Designing a nanobody against a bacterial short chain dehydrogenase

The target is a bacterial short chain dehydrogenase: MKLKDKVAVITGSSKGIGAGIAKEYAKEGAKVVVNYASSKESADRVVAEITRNGGTAIAVQADISKIADIKRLFEEVNKAYGKLDILVNNASVWRYEMLAD

The starting nanobody, numbered sequentially along its chain: QVKLQESGGGLVQPGGSLRLSCASSVPLDNLIRMGWYRQAPGKQRELVAGILLADMTRYADSVKGRFTISRDDAKNTVFLQMNSLTTEDTAVYYCNAVSLRGGLFLEYWGQGTQVTVSS

Structure prediction before any mutation:
């Protein structure tokens, strides 16, 4: 498993491409955070699919346009998983990988 | 929009120490992340250390235990304390910041500061 024991946050991952990334990362062994702004039900379905398939995920509400929400998101990740290795901003060209070597 | 100014590089003997500084033109609480990357001649740029909002820190394996990233919010400055330096640490060190603009993560880089470890 390519991402075993990595902690990944995928922003906007309750639907579409973001949800696809979240599921694939979990399949590769990552502990995943599914981020949603307003649709808790969609995020919960993604988490349920991941956990049903033996993966690890939680859903966290955050409006990524607001810095205070991002700070709270990072606090929740730290509380749940103790670290953050990968941050995929689904609405950005930037990726952050702290353990890429 | 975000300007980063590194300082503190120079020439040092193996086993020595240096402290790098990166001053930000904006308050650090407005930045998602700050960090230090380095690039040696002929090599790819690599992450050295990072500090996120909520103060989570990360280090490359090659520097863990020797380097410490820290921040001073009053000075809008992030530091990299580098101890027990070896010739393998010779590189240009770049400050990096990630800000938020309209839901997008935007990356900013400093000009770099040369660190040379030589006997």
């Amino acid at each position: 498993m390519k991402l075993k024991d990595k902690v990944a946050v995928i922003t906007g991952s309750s639907k579409g491409i973001g949800a696809g990334i979240a599921k694939e990362y979990a399949k590769e062994g990552a502990k995943v955070v599914v981020n949603y702004a307003s649709s808790k039900e969609s995020a919960d379905r993604v988490v349920a699919e991941i956990t049903r398939n033996g993966g690890t995920a939680i859903a966290v509400q955050a409006d990524i346009s607001k810095i205070a929400d991002i700070k709270r998101l990072f606090e929740e990740v730290n509380k749940a998983y103790g670290k953050l290795d990968i941050l995929v901003n689904n609405a950005s060209v930037w990726r952050y990988e702290m353990l890429a070597d | 929009q975000v300007k980063l100014q590194e300082s503190g590089g120079g020439l040092v003997q193996p086993g020595g120490s240096l402290r790098l500084s990166c001053a930000s033109s904006v308050p650090l609480d407005n930045l998602i992340r700050m960090g230090w990357y380095r690039q040696a001649p002929g090599k790819q740029r690599e992450l050295v250390a990072g500090i996120l909002l909520a103060d989570m820190t990360r280090y490359a394996d090659s520097v863990k235990g020797r380097f410490t990233i820290s921040r001073d919010d009053a000075k809008n400055t992030v530091f990299l304390q580098m101890n027990s330096l070896t010739t393998e640490d010779t590189a240009v060190y770049y400050c990096n910041a990630v800000s938020l603009r309209g839901g997008l993560f935007l990356e900013y880089w400093g000009q770099g500061t040369q660190v040379t470890v030589s006997s």

All the structures and binding outcomes we discuss are computed predictions, not measurements.

We begin by changing the binder's glutamate 107 to tyrosine, in CDR3, and computed binding stays about level. The glutamate has no stable partner, while the tyrosine rests against target Glu97, and binder Leu104 picks up target Trp94. Added contacts need not mean added benefit, and we keep the starting design.

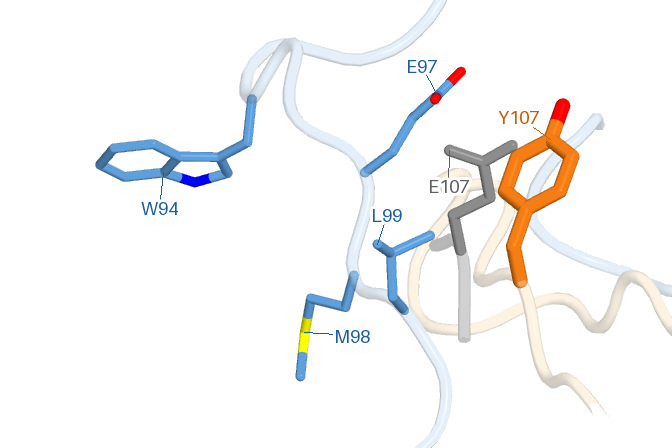
Glutamate 107 to tyrosine near target Trp94, Glu97, Met98 and Leu99, with the old side chain gray, the new one orange and the target residues blue. Here and below, any dashes link polar atoms that lie close in one sampled model; the discussion ignores those that don't recur across predictions.

The next step combines arginine 33 to tyrosine, leucine 52 to alanine and phenylalanine 105 to leucine, one in each binding loop. Computed binding drops sharply, and the nanobody cannot be placed reliably. Beforehand, binder Leu52 lies against target Phe74 and Leu84, and binder Phe105 against target Ile70, Leu87, Asn89 and Trp94. Smaller side chains may cover these largely hydrophobic patches poorly, but we cannot separate the effects.

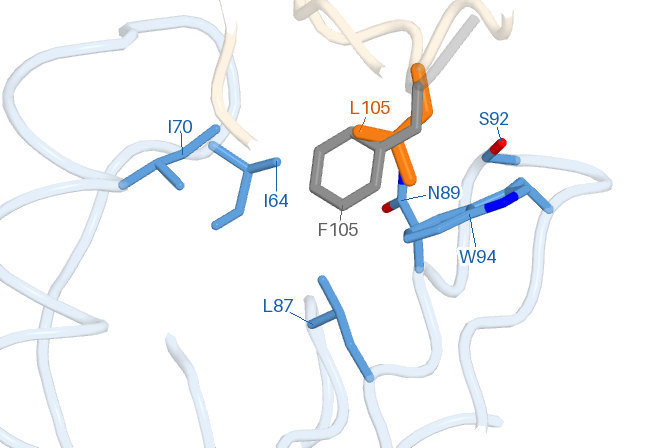
Phenylalanine 105 to leucine, overlaid on the earlier pose, near target Ile70, Leu87 and Trp94.

Now we take arginine 33 to valine alone, in CDR1. The predicted effect is strongly negative, with no dependable binding position. Arg33 has no lasting contact with the target, so the contacts do not explain this result.

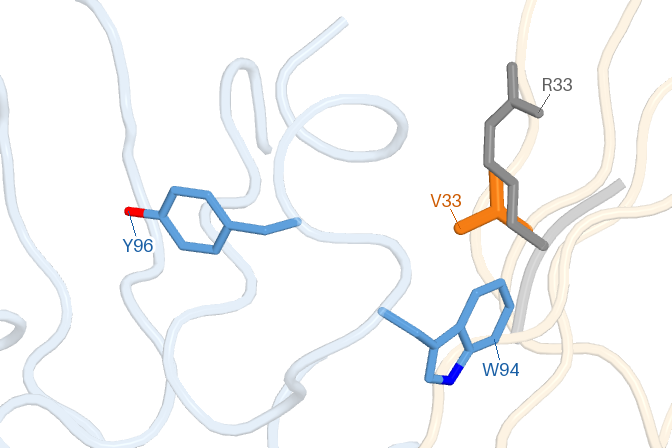
Arginine 33 to valine, with target Trp94 and Tyr96.

Staying in CDR1, we change asparagine 30 to threonine, isoleucine 32 to leucine and arginine 33 to phenylalanine. This variant is expected to be a far weaker binder, and its placement is uncertain. The original Asn30 only grazes target Ile67, while binder Ile32 sits against target Ile70 and Phe74. That packing may suffer, though the previous step shows that a substitution at 33 can be enough.

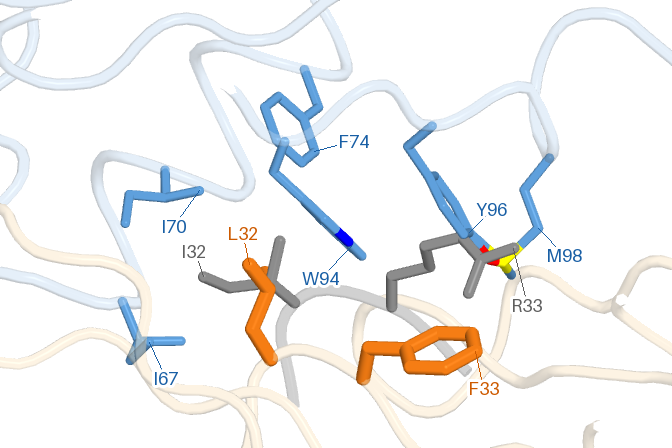
Isoleucine 32 to leucine and arginine 33 to phenylalanine, near target Ile70, Phe74 and Trp94.

Arginine 33 to tyrosine, leucine 104 to glycine and glutamate 107 to aspartate together are predicted to destabilize the complex severely. No clear arrangement emerges. Of the replaced residues, only Leu104 has a steady partner, target Ser92. The recurring feature is an uncharged, largely hydrophobic side chain at 33, which makes it a suspect.

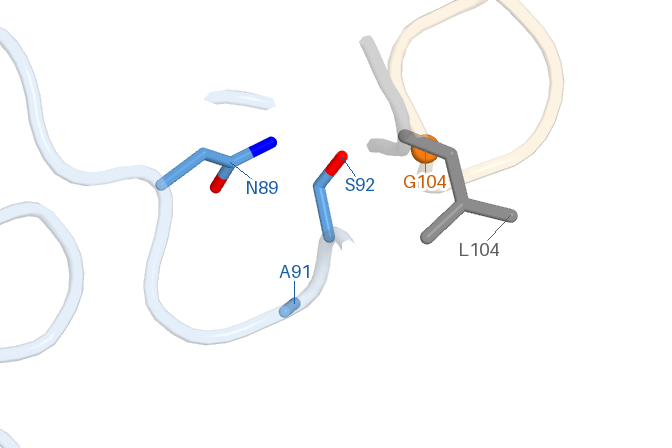
Leucine 104 to glycine, overlaid on the earlier pose, with target Asn89, Ala91 and Ser92.

With leucine 53 to lysine, phenylalanine 105 to methionine and glutamate 107 to glycine, the nanobody is predicted to bind much more weakly, and its position is unresolved. Leu53, in CDR2, normally meets target Ile67, Lys71 and Phe74. A lysine would bring positive charge to an oily patch beside another lysine, while methionine at 105 gives up the aromatic ring. Either could contribute.

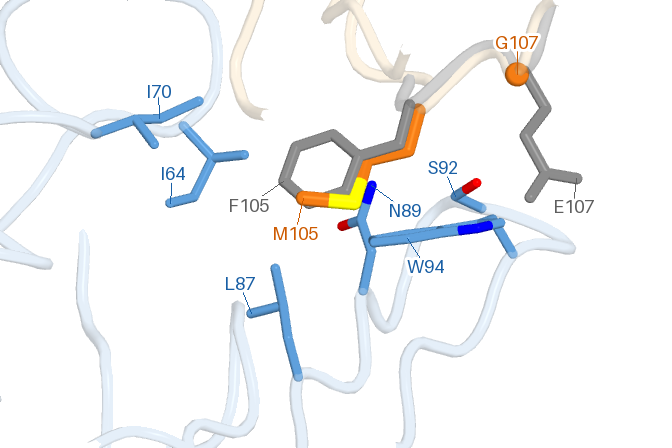
Phenylalanine 105 to methionine and glutamate 107 to glycine, overlaid on the earlier pose, near target Ile70, Leu87 and Trp94.

Next come methionine 56 to proline, glycine 103 to serine and phenylalanine 105 to glycine. Computed binding goes down steeply, leaving no trustworthy model of the complex. In the starting CDR2, Met56 spans target Phe74, Asn78, Lys83 and Leu84, and in CDR3 the Gly103 backbone hydrogen bonds to target Asn89. Losing both the long methionine and the ring at 105 plausibly strips away much of the packing.

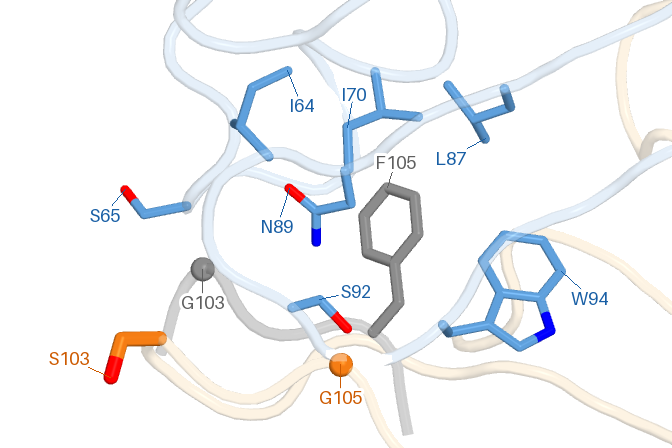
Phenylalanine 105 to glycine and glycine 103 to serine, overlaid on the earlier pose, near target Ile70, Leu87 and Asn89.

We then try glycine 103 to leucine, and computed binding goes up. The backbone keeps its hydrogen bond to target Asn89 and adds one to Ser92, while the new side chain settles against target Ile64, Ser65 and Ala91. Leucine seems to fill space that glycine leaves empty. This becomes the best design so far.

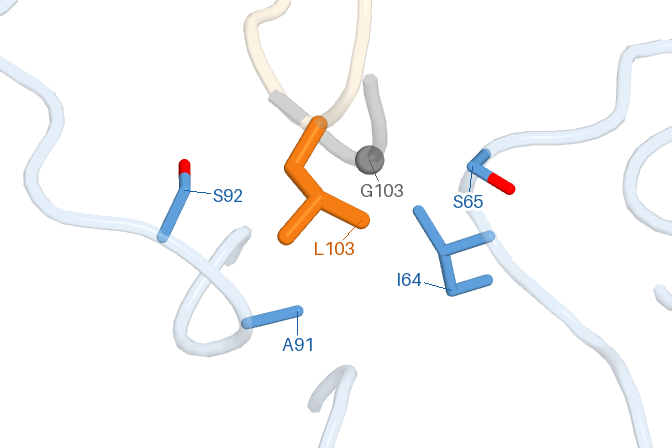
Glycine 103 to leucine, with target Ile64, Ser65, Ala91 and Ser92.

On that background, isoleucine 32 to leucine has a negative predicted effect. The side chain keeps target Ile70 but trades Phe74 for Ile67, and binder Arg58 comes close to the like charge of target Lys6. Since these residues are isomers, the position of the branch probably matters. We keep isoleucine.

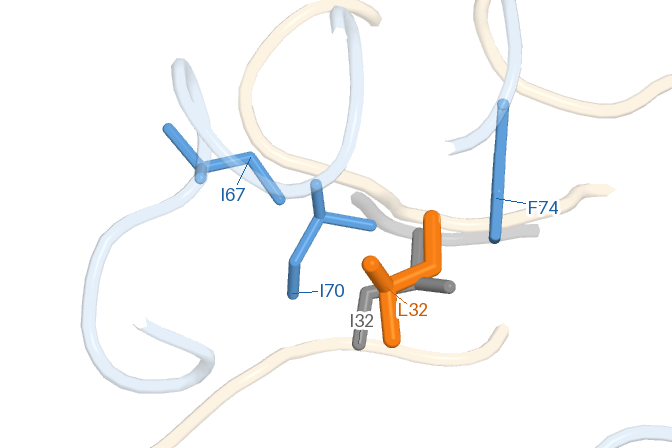
Isoleucine 32 to leucine, with target Ile67, Ile70 and Phe74.

Aspartate 29 to serine, leucine 53 to aspartate and leucine 104 to methionine give what is expected to be a much weaker binder, with no reliable placement. Binder Asp29 and Leu104 only brush the target beforehand, so suspicion falls on position 53, where a charge again replaces a well-packed leucine, although that substitution is not isolated.

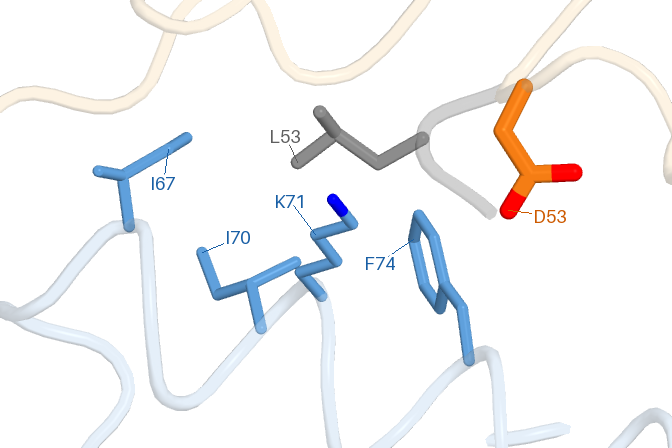
Leucine 53 to aspartate, overlaid on the earlier pose, with target Ile67, Ile70, Lys71 and Phe74.

Changing isoleucine 32 to valine, phenylalanine 105 to tyrosine and leucine 106 to tyrosine is predicted to destabilize the complex greatly, leaving its geometry uncertain. Binder Leu106 has no regular partner, but Phe105 nestles among target Ile64, Ile70, Leu87, Asn89 and Trp94. An added hydroxyl may fit badly there, and the shorter valine may loosen the contact with target Ile70 and Phe74.

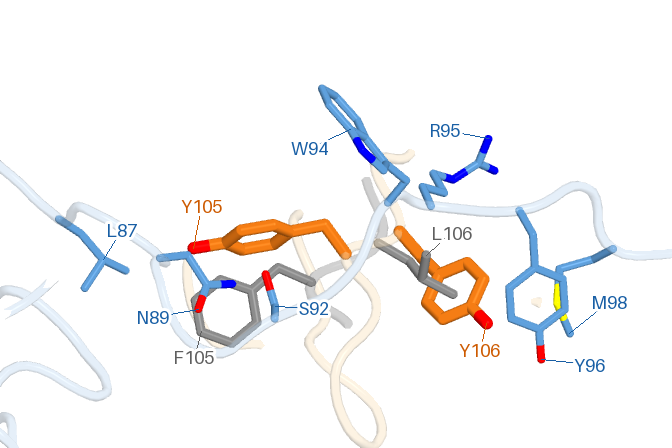
Phenylalanine 105 to tyrosine and leucine 106 to tyrosine, near target Leu87, Asn89 and Trp94.

With arginine 33 to glutamate, leucine 52 to methionine and glutamate 107 to glutamine, the nanobody is predicted to bind more tightly. Met52 keeps the leucine's partners, target Phe74 and Leu84, while positions 33 and 107 still make no steady contact. Binder Leu53 gains target Ile70, and binder Leu103 loses target Ala91. A flexible methionine may let CDR2 settle better, but no single substitution can take the credit. All three enter the best design so far, so arginine itself is evidently dispensable at 33.

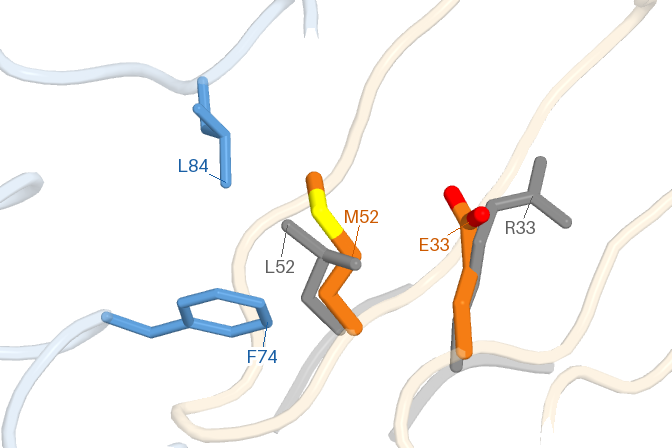
Leucine 52 to methionine and arginine 33 to glutamate, with target Phe74 and Leu84.

Leucine 104 to glycine, on its own, leaves computed binding essentially unchanged. The leucine only skims target Asn89, Ser92 and Arg95, and glycine still skims the first two. This side chain apparently contributes little, and the substitution is not adopted at this step.

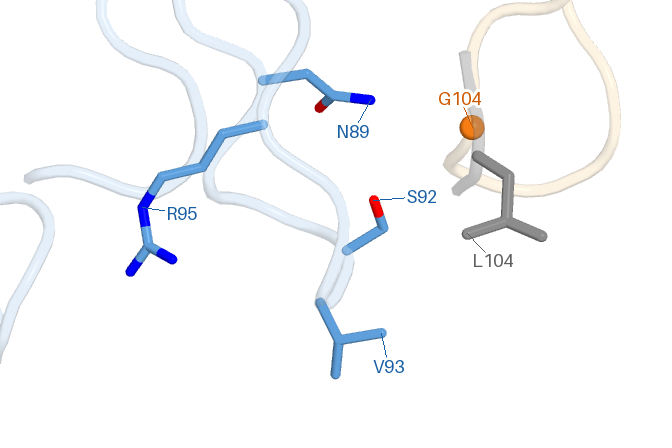
Leucine 104 to glycine, with target Asn89, Ser92, Val93 and Arg95.

For asparagine 30 to aspartate, leucine 31 to valine and leucine 100 to glutamate, the predicted effect is heavily negative. The CDR1 positions graze target Ile67 both before and after. In CDR3, Leu100 covers target Ser65, Lys66, Ile67 and Ile70, whereas glutamate retains only Ser65 and Ile70. Lost hydrophobic packing is the likeliest cause, and no salt bridge to target Lys66 appears in exchange.

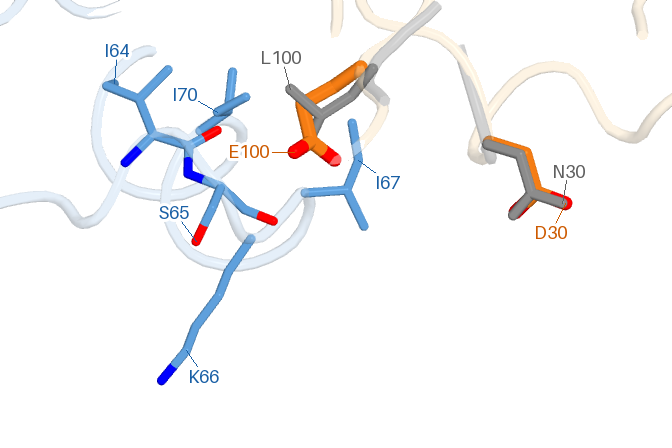
Leucine 100 to glutamate and asparagine 30 to aspartate, near target Ser65, Lys66, Ile67 and Ile70.

Within CDR3, serine 99 to alanine, leucine 104 to glycine and leucine 106 to proline are predicted to stabilize the complex. Positions 99 and 106 have no firm contact before or after, and 104 remains marginal, yet binder Phe105 now reaches target Thr11. Since the glycine alone is neutral, the alanine, the rigid proline or the combination may shape the loop favorably. We carry all three into the best design so far.

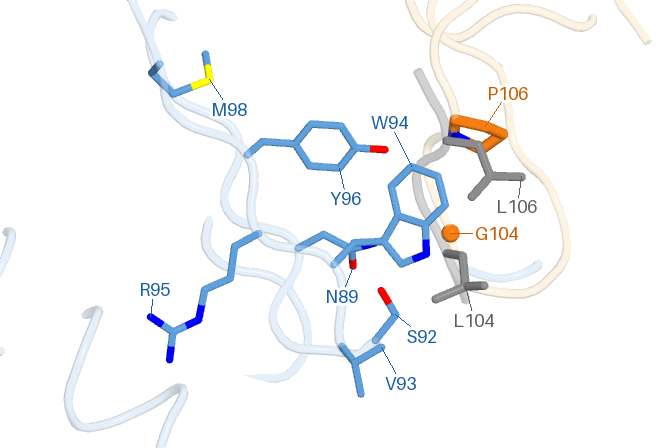
Leucine 104 to glycine and leucine 106 to proline, near target Asn89, Ser92, Trp94 and Arg95.

When we change leucine 103 to glutamate, computed binding goes far down. The packing against target Ile64, Ser65 and Ser92 disappears, along with the backbone hydrogen bond to Asn89, and glutamate merely brushes target Trp94. Binder Leu53 also loses target Ile67, and binder Phe105 loses target Ile64. A new salt bridge from binder Asp29 to target Lys71 does not compensate. The charge at 103 seems to unsettle the wider interface.

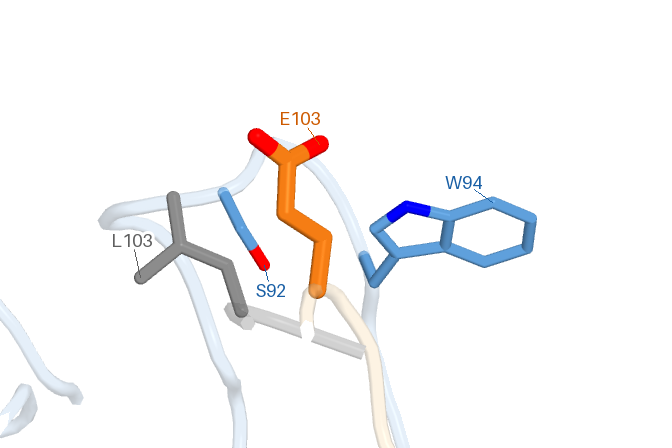
Leucine 103 to glutamate, with the old binder overlaid on the new pose, near target Ser92 and Trp94.

Glutamate 33 to phenylalanine, alanine 54 to glycine and glycine 104 to arginine yield a design expected to be a weaker binder. Phe33 gains target Met98 and Leu99, Arg104 meets target Trp94, and binder Arg58 reaches target Asp85. But where Ala54 in CDR2 fits against target Phe74 and Glu75, glycine only grazes target Lys71. The missing methyl group may outweigh the gains, or a hydrophobic residue at 33 may again be costly.

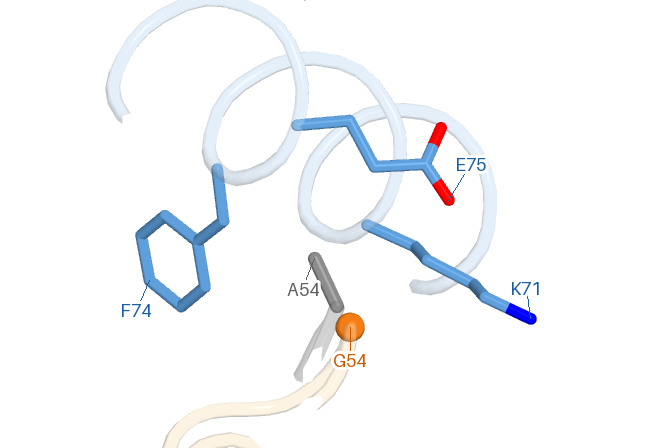
Alanine 54 to glycine, with target Lys71, Phe74 and Glu75.

The best design overall therefore carries Glu33, Met52, Ala99, Leu103, Gly104, Pro106 and Gln107. It is predicted to bind far more tightly than the starting nanobody, with a confidently modelled interface.

Its sequence is: QVKLQESGGGLVQPGGSLRLSCASSVPLDNLIEMGWYRQAPGKQRELVAGIMLADMTRYADSVKGRFTISRDDAKNTVFLQMNSLTTEDTAVYYCNAVALRGLGFPQYWGQGTQVTVSS

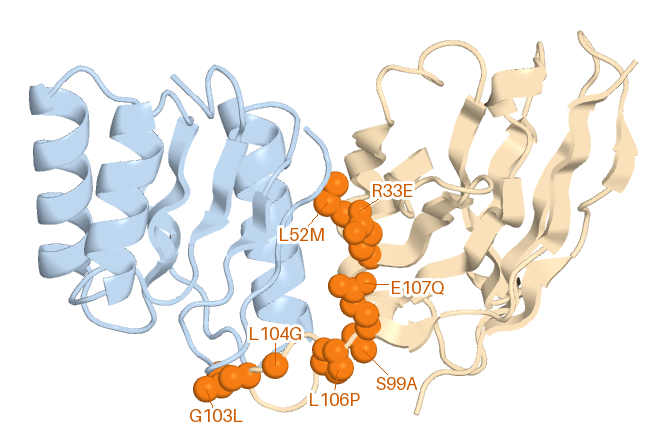
The whole final complex, with the target pale blue, the binder pale orange and the side chains that differ from the start as orange spheres.

So what does this target want? The predictions favor closely fitted hydrophobic side chains over its helical face around Ile67, Ile70 and Phe74 and the adjoining loops. On the binder, that means isoleucine at 32, methionine or leucine at 52, leucine at 53, a small alanine at 54, methionine at 56 and leucine at 100. They also favor leucine at 103, against target Ile64 with its backbone bonded to Asn89, and phenylalanine at 105, among target Thr11, Ile64, Ile70, Leu87 and Asn89. Single substitutions support the choices at 32 and 103, while the others rest on contacts and combined changes.

The predictions argue against glutamate at binder position 103 and, less directly, against charge at 53 or 100 and replacing the ring at 105. Position 33 fares better with arginine or glutamate than with valine or an aromatic residue, while 104 and 107 tolerate change. Above all, they favor preserving the central hydrophobic fit over collecting extra contacts at its edge.